Biochemist: The leucine that ends the chain of bacterial limonene-1,2-epoxide hydrolase lies right in the site our nanobody addresses.

The target sequence is: MTDTKEASEKLVRDFLGSWQGRSLETICSGFADNAVYRNVPVKPIEGIAAIRAIFQAFLDAFSDAKLDILALAAEPGLVLVERIDYFTMTDGRKVVLPVTGVFEVNNGKITRFSDYFDLADFERQSGIKL

The starting nanobody is: EVQLVESGGGLVQPGGSLRLSCAASGRTLSDFSMAWFRQAPGQEREFVAGINGRIDIKLYADSVRGRFTNSRDNSKNTLYLQMNSLRAEDTAVYYCAAKDVNSGLTDLLGPEYYYWGQGTLVTVSS

The two are predicted to dock like this:
Amino acid sequence: MTDTKEASEKLVRDFLGSWQGRSLETICSGFADNAVYRNVPVKPIEGIAAIRAIFQAFLDAFSDAKLDILALAAEPGLVLVERIDYFTMTDGRKVVLPVTGVFEVNNGKITRFSDYFDLADFERQSGIKL
Amino acid sequence: EVQLVESGGGLVQPGGSLRLSCAASGRTLSDFSMAWFRQAPGQEREFVAGINGRIDIKLYADSVRGRFTNSRDNSKNTLYLQMNSLRAEDTAVYYCAAKDVNSGLTDLLGPEYYYWGQGTLVTVSS
């Protein structure tokens, strides 16, 4: 009913784990319509429509994605996650990216998702300019 | 000076197809990341499709994904938007736009483009 520690943690774990399934609908299912997504080195992306566009572009660019959680701390409505993201680009290039993510959860939905990482490292490995 | 000229708009029935072209002059398209925007009467201009950077990462608005295909042919200095399965809601003036080829993927969604075409009208109506 409320955004308990356990419910918030489960929502975030389900989202992070969903990337291997490569379904945009499943990946986005936990997000609020007015959610804000930010790769913190760059500008935020506001609203589910823009978030879906960016996530689909990532799905199109990656042939595989696995987001391995290393550490997680949760409070009601707030989850912090240290992870390593493994991507295979469609041209065969491999990306290994340490990331820390911050999630706010309200009314059972992610309302803020902010990833902190080395932008230059991501861009060098992936060839993607964020 | 850089000019972008759209063409290919017109009247089409629902379910039909159109291919829009954006011919660039003054500079080569390889210098730019490119996008299509559209504006219906009484609406704000909205992002439709973009091509990011030198590796042609493509970005689509959710409302057009699967129906529209954005592409470019650098040898013809032309950006294309293939529009299939058109709906009445796709009626708008379509603009092509260009910004620095090094502009990031997330920046493609915003309206801050250096160059804009004059637009081409697409009307989807029986």
């Amino acid at each position: 009913m409320t955004d308990t520690k356990e419910a918030s943690e489960k929502l975030v774990r389900d989202f992070l784990g969903s990337w291997q399934g490569r379904s945009l609908e499943t990946i986005c299912s936990g997000f609020a319509d007015n959610a804000v997504y930010r790769n913190v080195p760059v500008k935020p992306i506001e609203g589910i429509a823009a978030i879906r566009a960016i996530f689909q572009a990532f799905l199109d660019a990656f042939s595989d994605a696995k987001l391995d959680i290393l550490a997680l701390a949760a409070e009601p409505g707030l989850v912090l996650v240290e992870r390593i993201d493994y991507f295979t680009m469609t041209d065969g290039r491999k990306v290994v990216l340490p990331v820390t993510g911050v999630f706010e959860v309200n009314n059972g939905k992610i309302t803020r998702f902010s990833d902190y990482f080395d932008l230059a490292d991501f861009e060098r490995q992936s060839g993607i300019k964020l | 000076e850089v000019q972008l000229v759209e063409s290919g708009g017109g009247l089409v029935q629902p379910g039909g197809s159109l291919r829009l072209s954006c011919a660039a002059s003054g500079r080569t398209l390889s210098d730019f990341s490119m996008a299509w925007f559209r504006q219906a009467p009484g609406q704000e201009r909205e992002f439709v499709a973009g091509i990011n950077g030198r590796i042609d990462i493509k970005l689509y608005a959710d409302s057009v994904r699967g129906r529209f295909t954005n592409s470019r042919d650098n040898s013809k200095n032309t950006l294309y938007l293939q529009m299939n399965s058109l709906r009445a809601e796709d009626t708008a003036v379509y603009y092509c736009a260009a910004k620095d080829v090094n502009s990031g993927l997330t920046d493609l969604l915003g309206p801050e483009y250096y160059y804009w075409g004059q637009g081409t009208l697409v009307t989807v109506s029986s």

Numbering runs sequentially along each chain, with no antibody scheme. How do the two meet?

Structural biologist: Every structure and binding effect here is inferred by computation, and none is measured. The binder's CDR3 forms backbone hydrogen bonds with that leucine, target L130, and its neighbour K129. Binder L59, L105 and L109 gather around I54 on a target helix, while framework D62 forms a salt bridge with target R52. Each variant is built on, and compared with, the best design so far, the incumbent.

Biochemist: What does N102D/T106F do in CDR3?

Structural biologist: Binder N102 grazes target K129, while T106 rests against target I45 and hydrogen-bonds to L130. The variant is expected to be a stronger binder and becomes the incumbent. F106 keeps the backbone pairing and contacts target Y37, N39, V42, I45, I54 and L130, and binder L105 gains target A57 and F58. D102 stays peripheral. The ring plausibly fills a largely hydrophobic hollow, though the two edits cannot be credited separately.

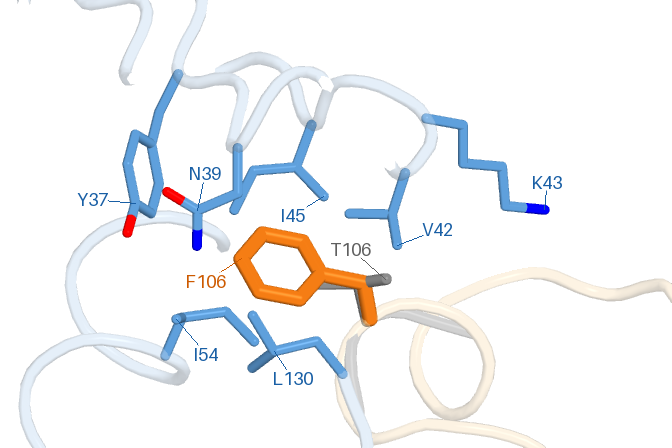
T106F among target Y37, N39, V42, I45, I54 and L130, with the old side chain gray, the new one orange and target residues blue. Only one of the repeated predictions is pictured each time, with dashes for its possible hydrogen bonds; a bond that most other predictions lack is treated as absent in the text.

Biochemist: How about I55L/G104V?

Structural biologist: In CDR2, I55 lies against target G127 and I128, and in CDR3, G104 skims target K129 and L130. This pair is predicted to diminish binding greatly. No reliable bound arrangement emerges. Valine may crowd the loop where it meets the target's tail, but its effect is not isolated.

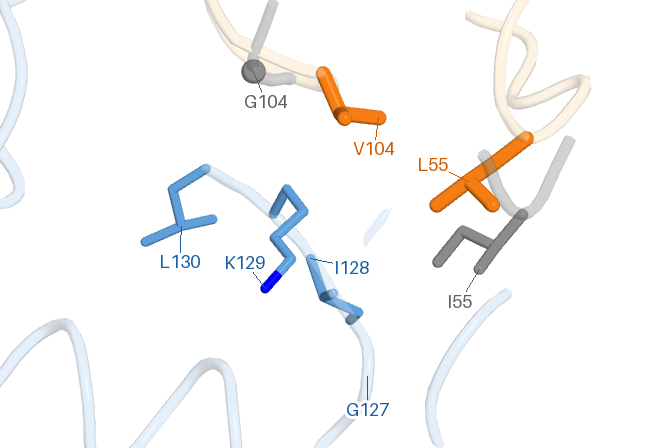
I55L/G104V beside target G127, I128, K129 and L130.

Biochemist: And I57L alone, in CDR2?

Structural biologist: Binder I57 leans on target I128. Leucine is predicted to boost binding, so it is carried forward. It only brushes target A57 and A61, while binder D62 gains target A49 and binder L109 loses target A50. These contacts do not readily explain the gain.

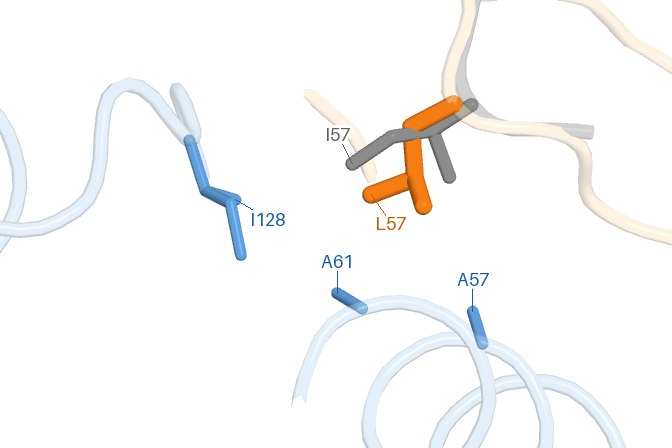
I57L with target A57, A61 and I128.

Biochemist: What happens with I55L/F106V?

Structural biologist: Binder I55 touches target I128, and binder F106 occupies its hollow. Predicted binding is about the same, and the incumbent stays. L55 contacts target G127 and I128, while V106 meets target K43 and I45 and retains its backbone bond. The ring is apparently dispensable here, although L55 could be offsetting its loss.

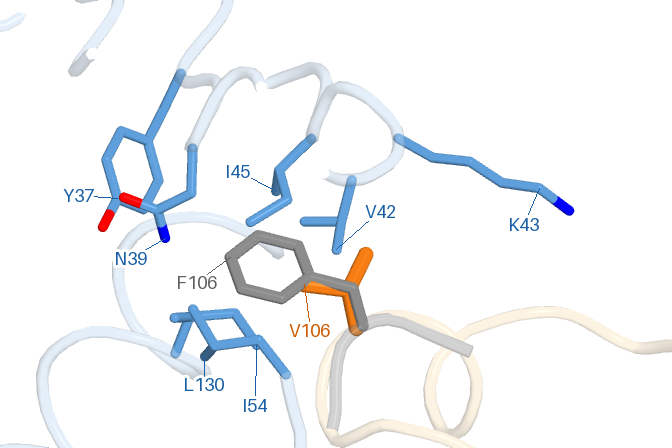
F106V with target Y37, N39, V42, K43, I45, I54 and L130.

Biochemist: What about G104P?

Structural biologist: Binder G104 makes only glancing contact with target K129 and L130. With proline, the design is expected to be a far weaker binder, and it has no dependable placement on the target. Proline restricts the backbone and removes an amide hydrogen, so I infer that this position needs glycine's flexibility or small size. That would also fit the valine variant.

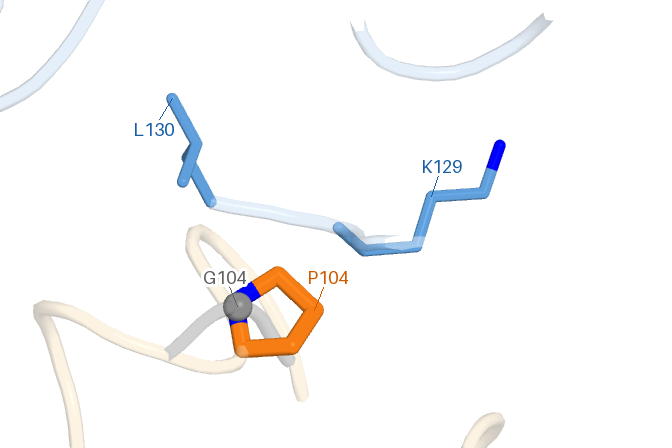
G104P next to target K129 and L130.

Biochemist: Further along CDR3, how does L109F fare?

Structural biologist: Binder L109 sits against target I45 and I54. Binding is expected to be essentially unchanged, so leucine remains. Phenylalanine contacts target A53 and I54, seemingly trading one hydrophobic contact for another.

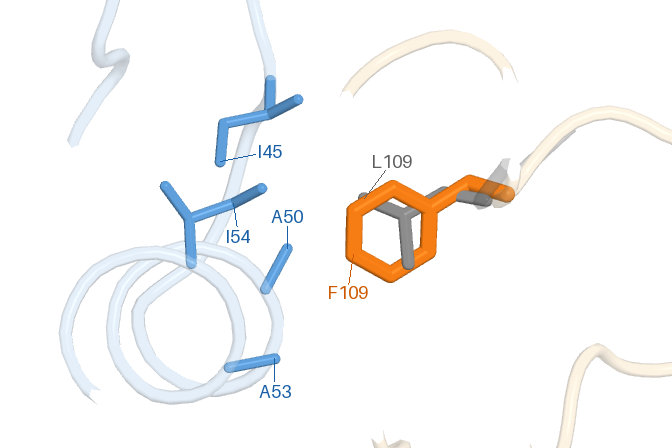
L109F near target I45, A50, A53 and I54.

Biochemist: And F106L/D107N?

Structural biologist: Binder F106 spans the hollow, while D107 lightly touches target K43 and L130. The edits are predicted to diminish binding. L106 loses target Y37 and N39 and the backbone bond to L130, and N107 loses target K43. Since valine at 106 keeps that bond in a tolerated variant, the lost bond or the neutralized aspartate may matter more than side-chain size.

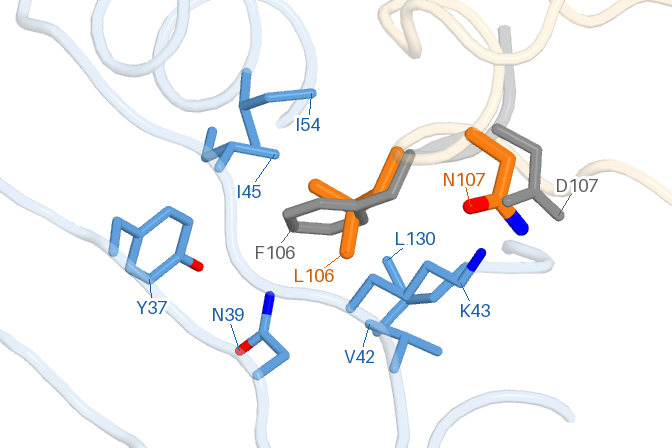
F106L/D107N with target Y37, N39, K43, I45 and L130.

Biochemist: What does S103K do?

Structural biologist: S103, in CDR3, just reaches target K129. The lysine variant is expected to be a weaker binder. Its positive charge lands near target K43, suggesting repulsion, and binder I55 loses its contact with target I128.

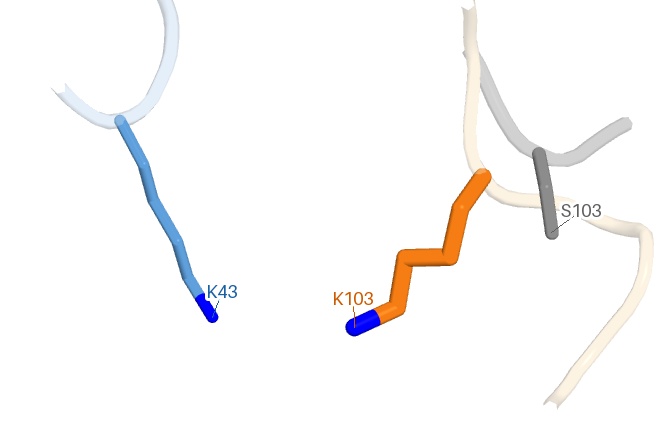
S103K and target K43.

Biochemist: How does L57F/L105Q compare?

Structural biologist: Binder L57 brushes target A57 and A61, while binder L105 nestles against target I54, A57 and F58 and pairs with the tail's backbone. The combination is predicted to diminish binding sharply, leaving no trustworthy complex to inspect. Polar glutamine probably suits that greasy patch poorly, though the larger ring at binder position 57 could contribute.

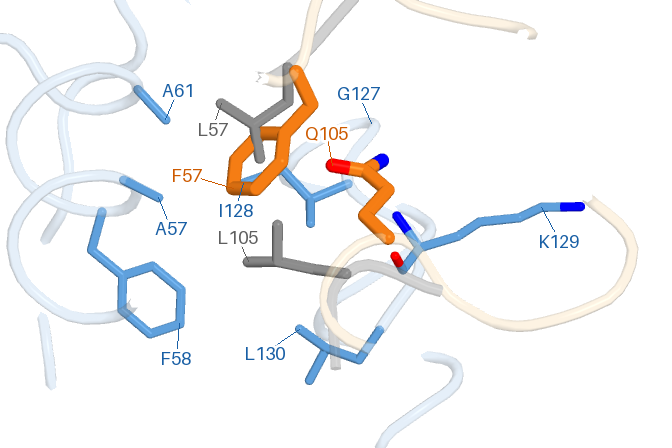
L57F/L105Q amid target A57, F58, A61 and G127 through L130.

Biochemist: And L105W by itself?

Structural biologist: It replaces the same leucine on target I54, A57 and F58. The result is expected to be a weaker binder. Tryptophan keeps those contacts and adds target A61, I128 and L130, but binder L59 loses target A53 and I54, and binder I55 loses target I128. The bulky ring seems to gain its contacts at the expense of CDR2.

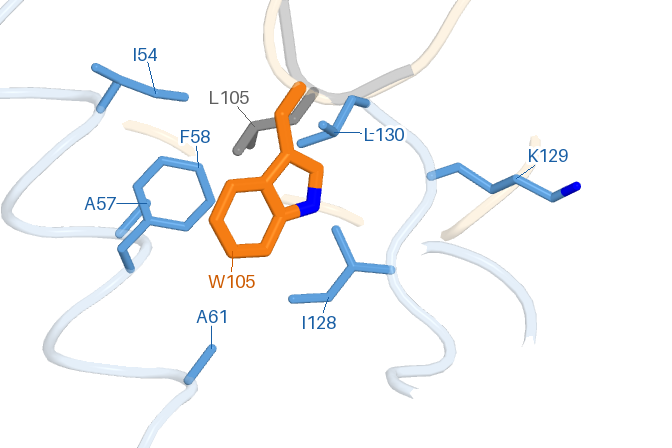
L105W among target I54, A57, F58, A61, I128 and L130.

Biochemist: What comes of G104E/L109M?

Structural biologist: Binder G104 skims the target's tail, and binder L109 contacts target I45 and I54. These edits are predicted to diminish binding substantially. E104 lies against target L130, while M109 retains only target I54. Losing glycine is again a plausible cause, but methionine may share the responsibility.

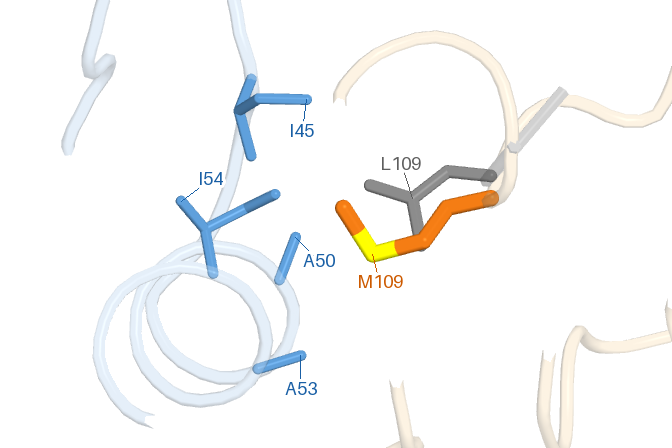
L109M beside target I45, A50, A53 and I54.

Biochemist: What about L59H/D107T?

Structural biologist: L59, in CDR2, covers target A53 and I54, and binder D107 grazes target K43 and L130. This is expected to be a much weaker binder, with no convincing docked structure. Histidine may be too polar for that helix face, although the aspartate's charge disappears at the same time.

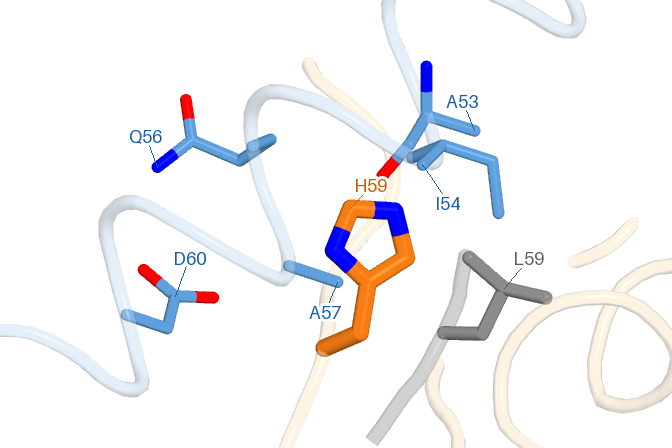
L59H with target A53, I54, Q56, A57 and D60.

Biochemist: And L57V/L59E, both in CDR2?

Structural biologist: Binder L57 sits lightly by target A57 and A61, with binder L59 on target A53 and I54. Together the edits are predicted to diminish binding severely, and the bound geometry is uncertain. Burying a carboxylate against nonpolar residues is costly, which would agree with the histidine variant, but neither isolates position 59.

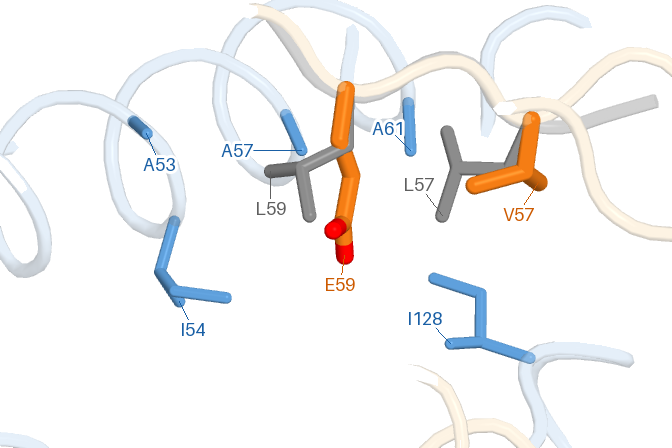
L57V/L59E laid onto the incumbent's pose, near target A53, I54, A57, A61 and I128.

Biochemist: How does I55T/L105Y turn out?

Structural biologist: Binder I55 contacts target I128, and binder L105 contacts target I54, A57 and F58. The variant is expected to be a weaker binder. T55 has no lasting contact, while Y105 keeps leucine's partners and adds target I128. As with tryptophan, a ring at 105 comes with less CDR2 contact, though here the smaller, polar threonine could account for that.

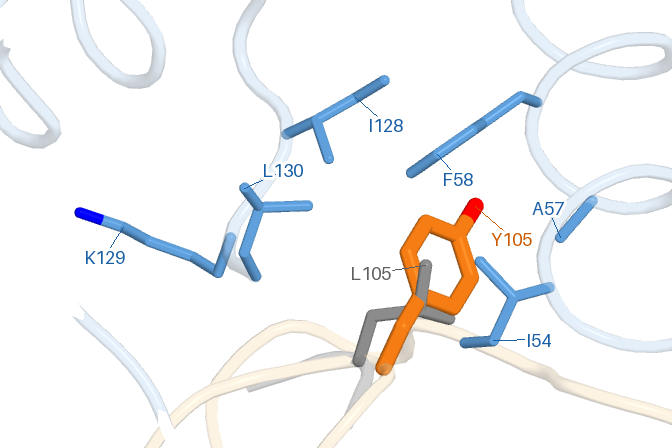
L105Y with target I54, A57, F58 and I128 through L130.

Biochemist: What does I55L/S103R give?

Structural biologist: Binder I55 rests on target I128, and binder S103 is at the edge of target K129. The pair is predicted to boost binding, and both edits join the incumbent. L55 shifts to target K129. R103 forms a salt bridge with target E123, despite the like charge of K129 nearby, and framework R65 gains one with target D60. Arginine may reach an acidic partner that lysine misses, though I55L could contribute too.

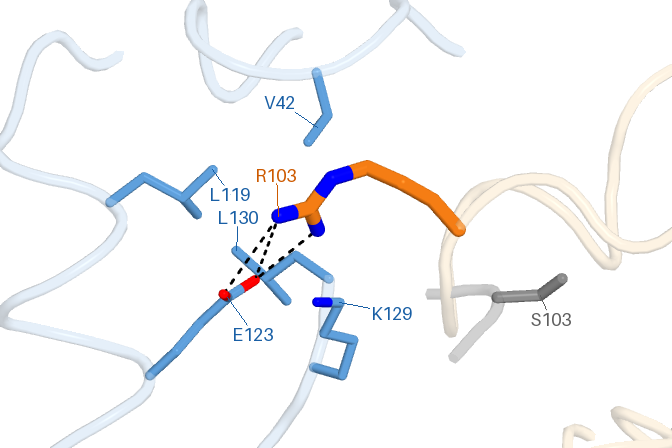
S103R with target V42, L119, E123, K129 and L130.

Biochemist: And N52D/K99V?

Structural biologist: In the incumbent, neither N52 in CDR2 nor K99 in CDR3 touches the target consistently. The variant is expected to be a stronger binder and takes over as incumbent. The new residues make no steady contact either, but binder L55 moves from target K129 to I128, and binder L57 settles against target A61 and I128. An indirect effect on loop shape or charge is possible, but the contacts leave the cause open.

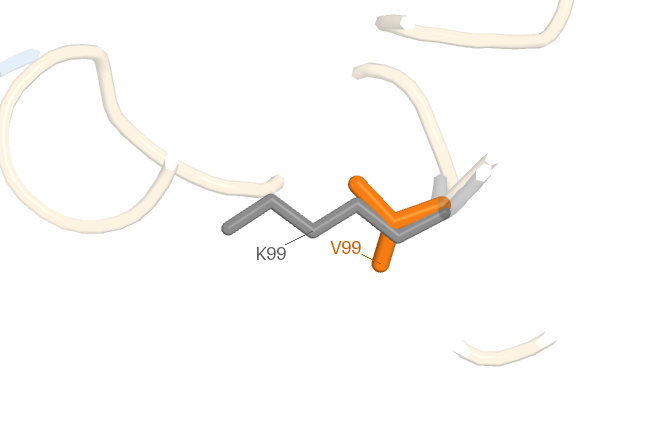
K99V with the old binder laid onto the new pose and no target residue close enough to draw.

Biochemist: What happens with L105W/L109I?

Structural biologist: Binder L105 now rests on target I54, and binder L109 on target A50 and I54. The edits are predicted to diminish binding greatly. W105 keeps the backbone bonds but leaves target I54 for A57, F58 and I128, while I109 adds target I45. Binder L59 again loses target A53 and I54, suggesting the same crowding by tryptophan, though isoleucine may add to the damage.

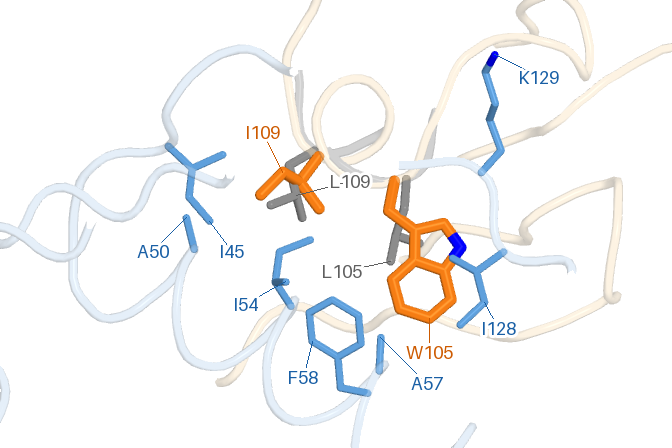
L105W/L109I among target I45, A50, I54, A57, F58 and I128.

Biochemist: Which design is best overall?

Structural biologist: The one carrying N52D/I55L/I57L/K99V/N102D/S103R/T106F, which is expected to be a far stronger binder than the start and has a confidently modelled interface.

Its sequence is: EVQLVESGGGLVQPGGSLRLSCAASGRTLSDFSMAWFRQAPGQEREFVAGIDGRLDLKLYADSVRGRFTNSRDNSKNTLYLQMNSLRAEDTAVYYCAAVDVDRGLFDLLGPEYYYWGQGTLVTVSS

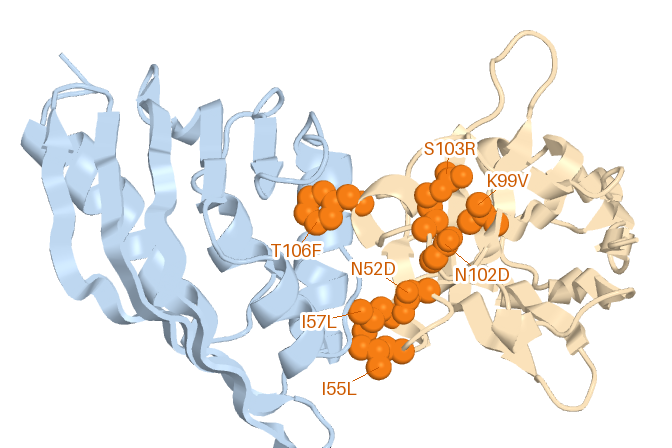
The whole final complex, with the target pale blue, the binder pale orange and side chains that differ from the start as orange spheres.

Biochemist: So what does this target want from a binder?

Structural biologist: The predictions favor backbone pairing with its tail and hydrophobic packing around its I54. Binder L105 and F106 supply both, with the ring reaching target Y37, N39, V42 and I45, although valine at 106 is tolerated alongside I55L. Leucines at binder positions 59 and 109 cover the target helix, and those at 55 and 57 meet target I128.

Around that core, they favor complementary charges, with binder D62 opposite target R52 and binder D107 opposite target K43. Arginine at binder position 103 belongs to a favored pair, though its bridge to target E123 is not a clear feature of the final interface.

They also favor keeping binder G104 and avoiding lysine at 103, large aromatics at 105, and polar residues at 59 or 105, although that last caution rests on paired edits. A larger side chain seems to earn nothing from extra contacts if it displaces its neighbours from the target.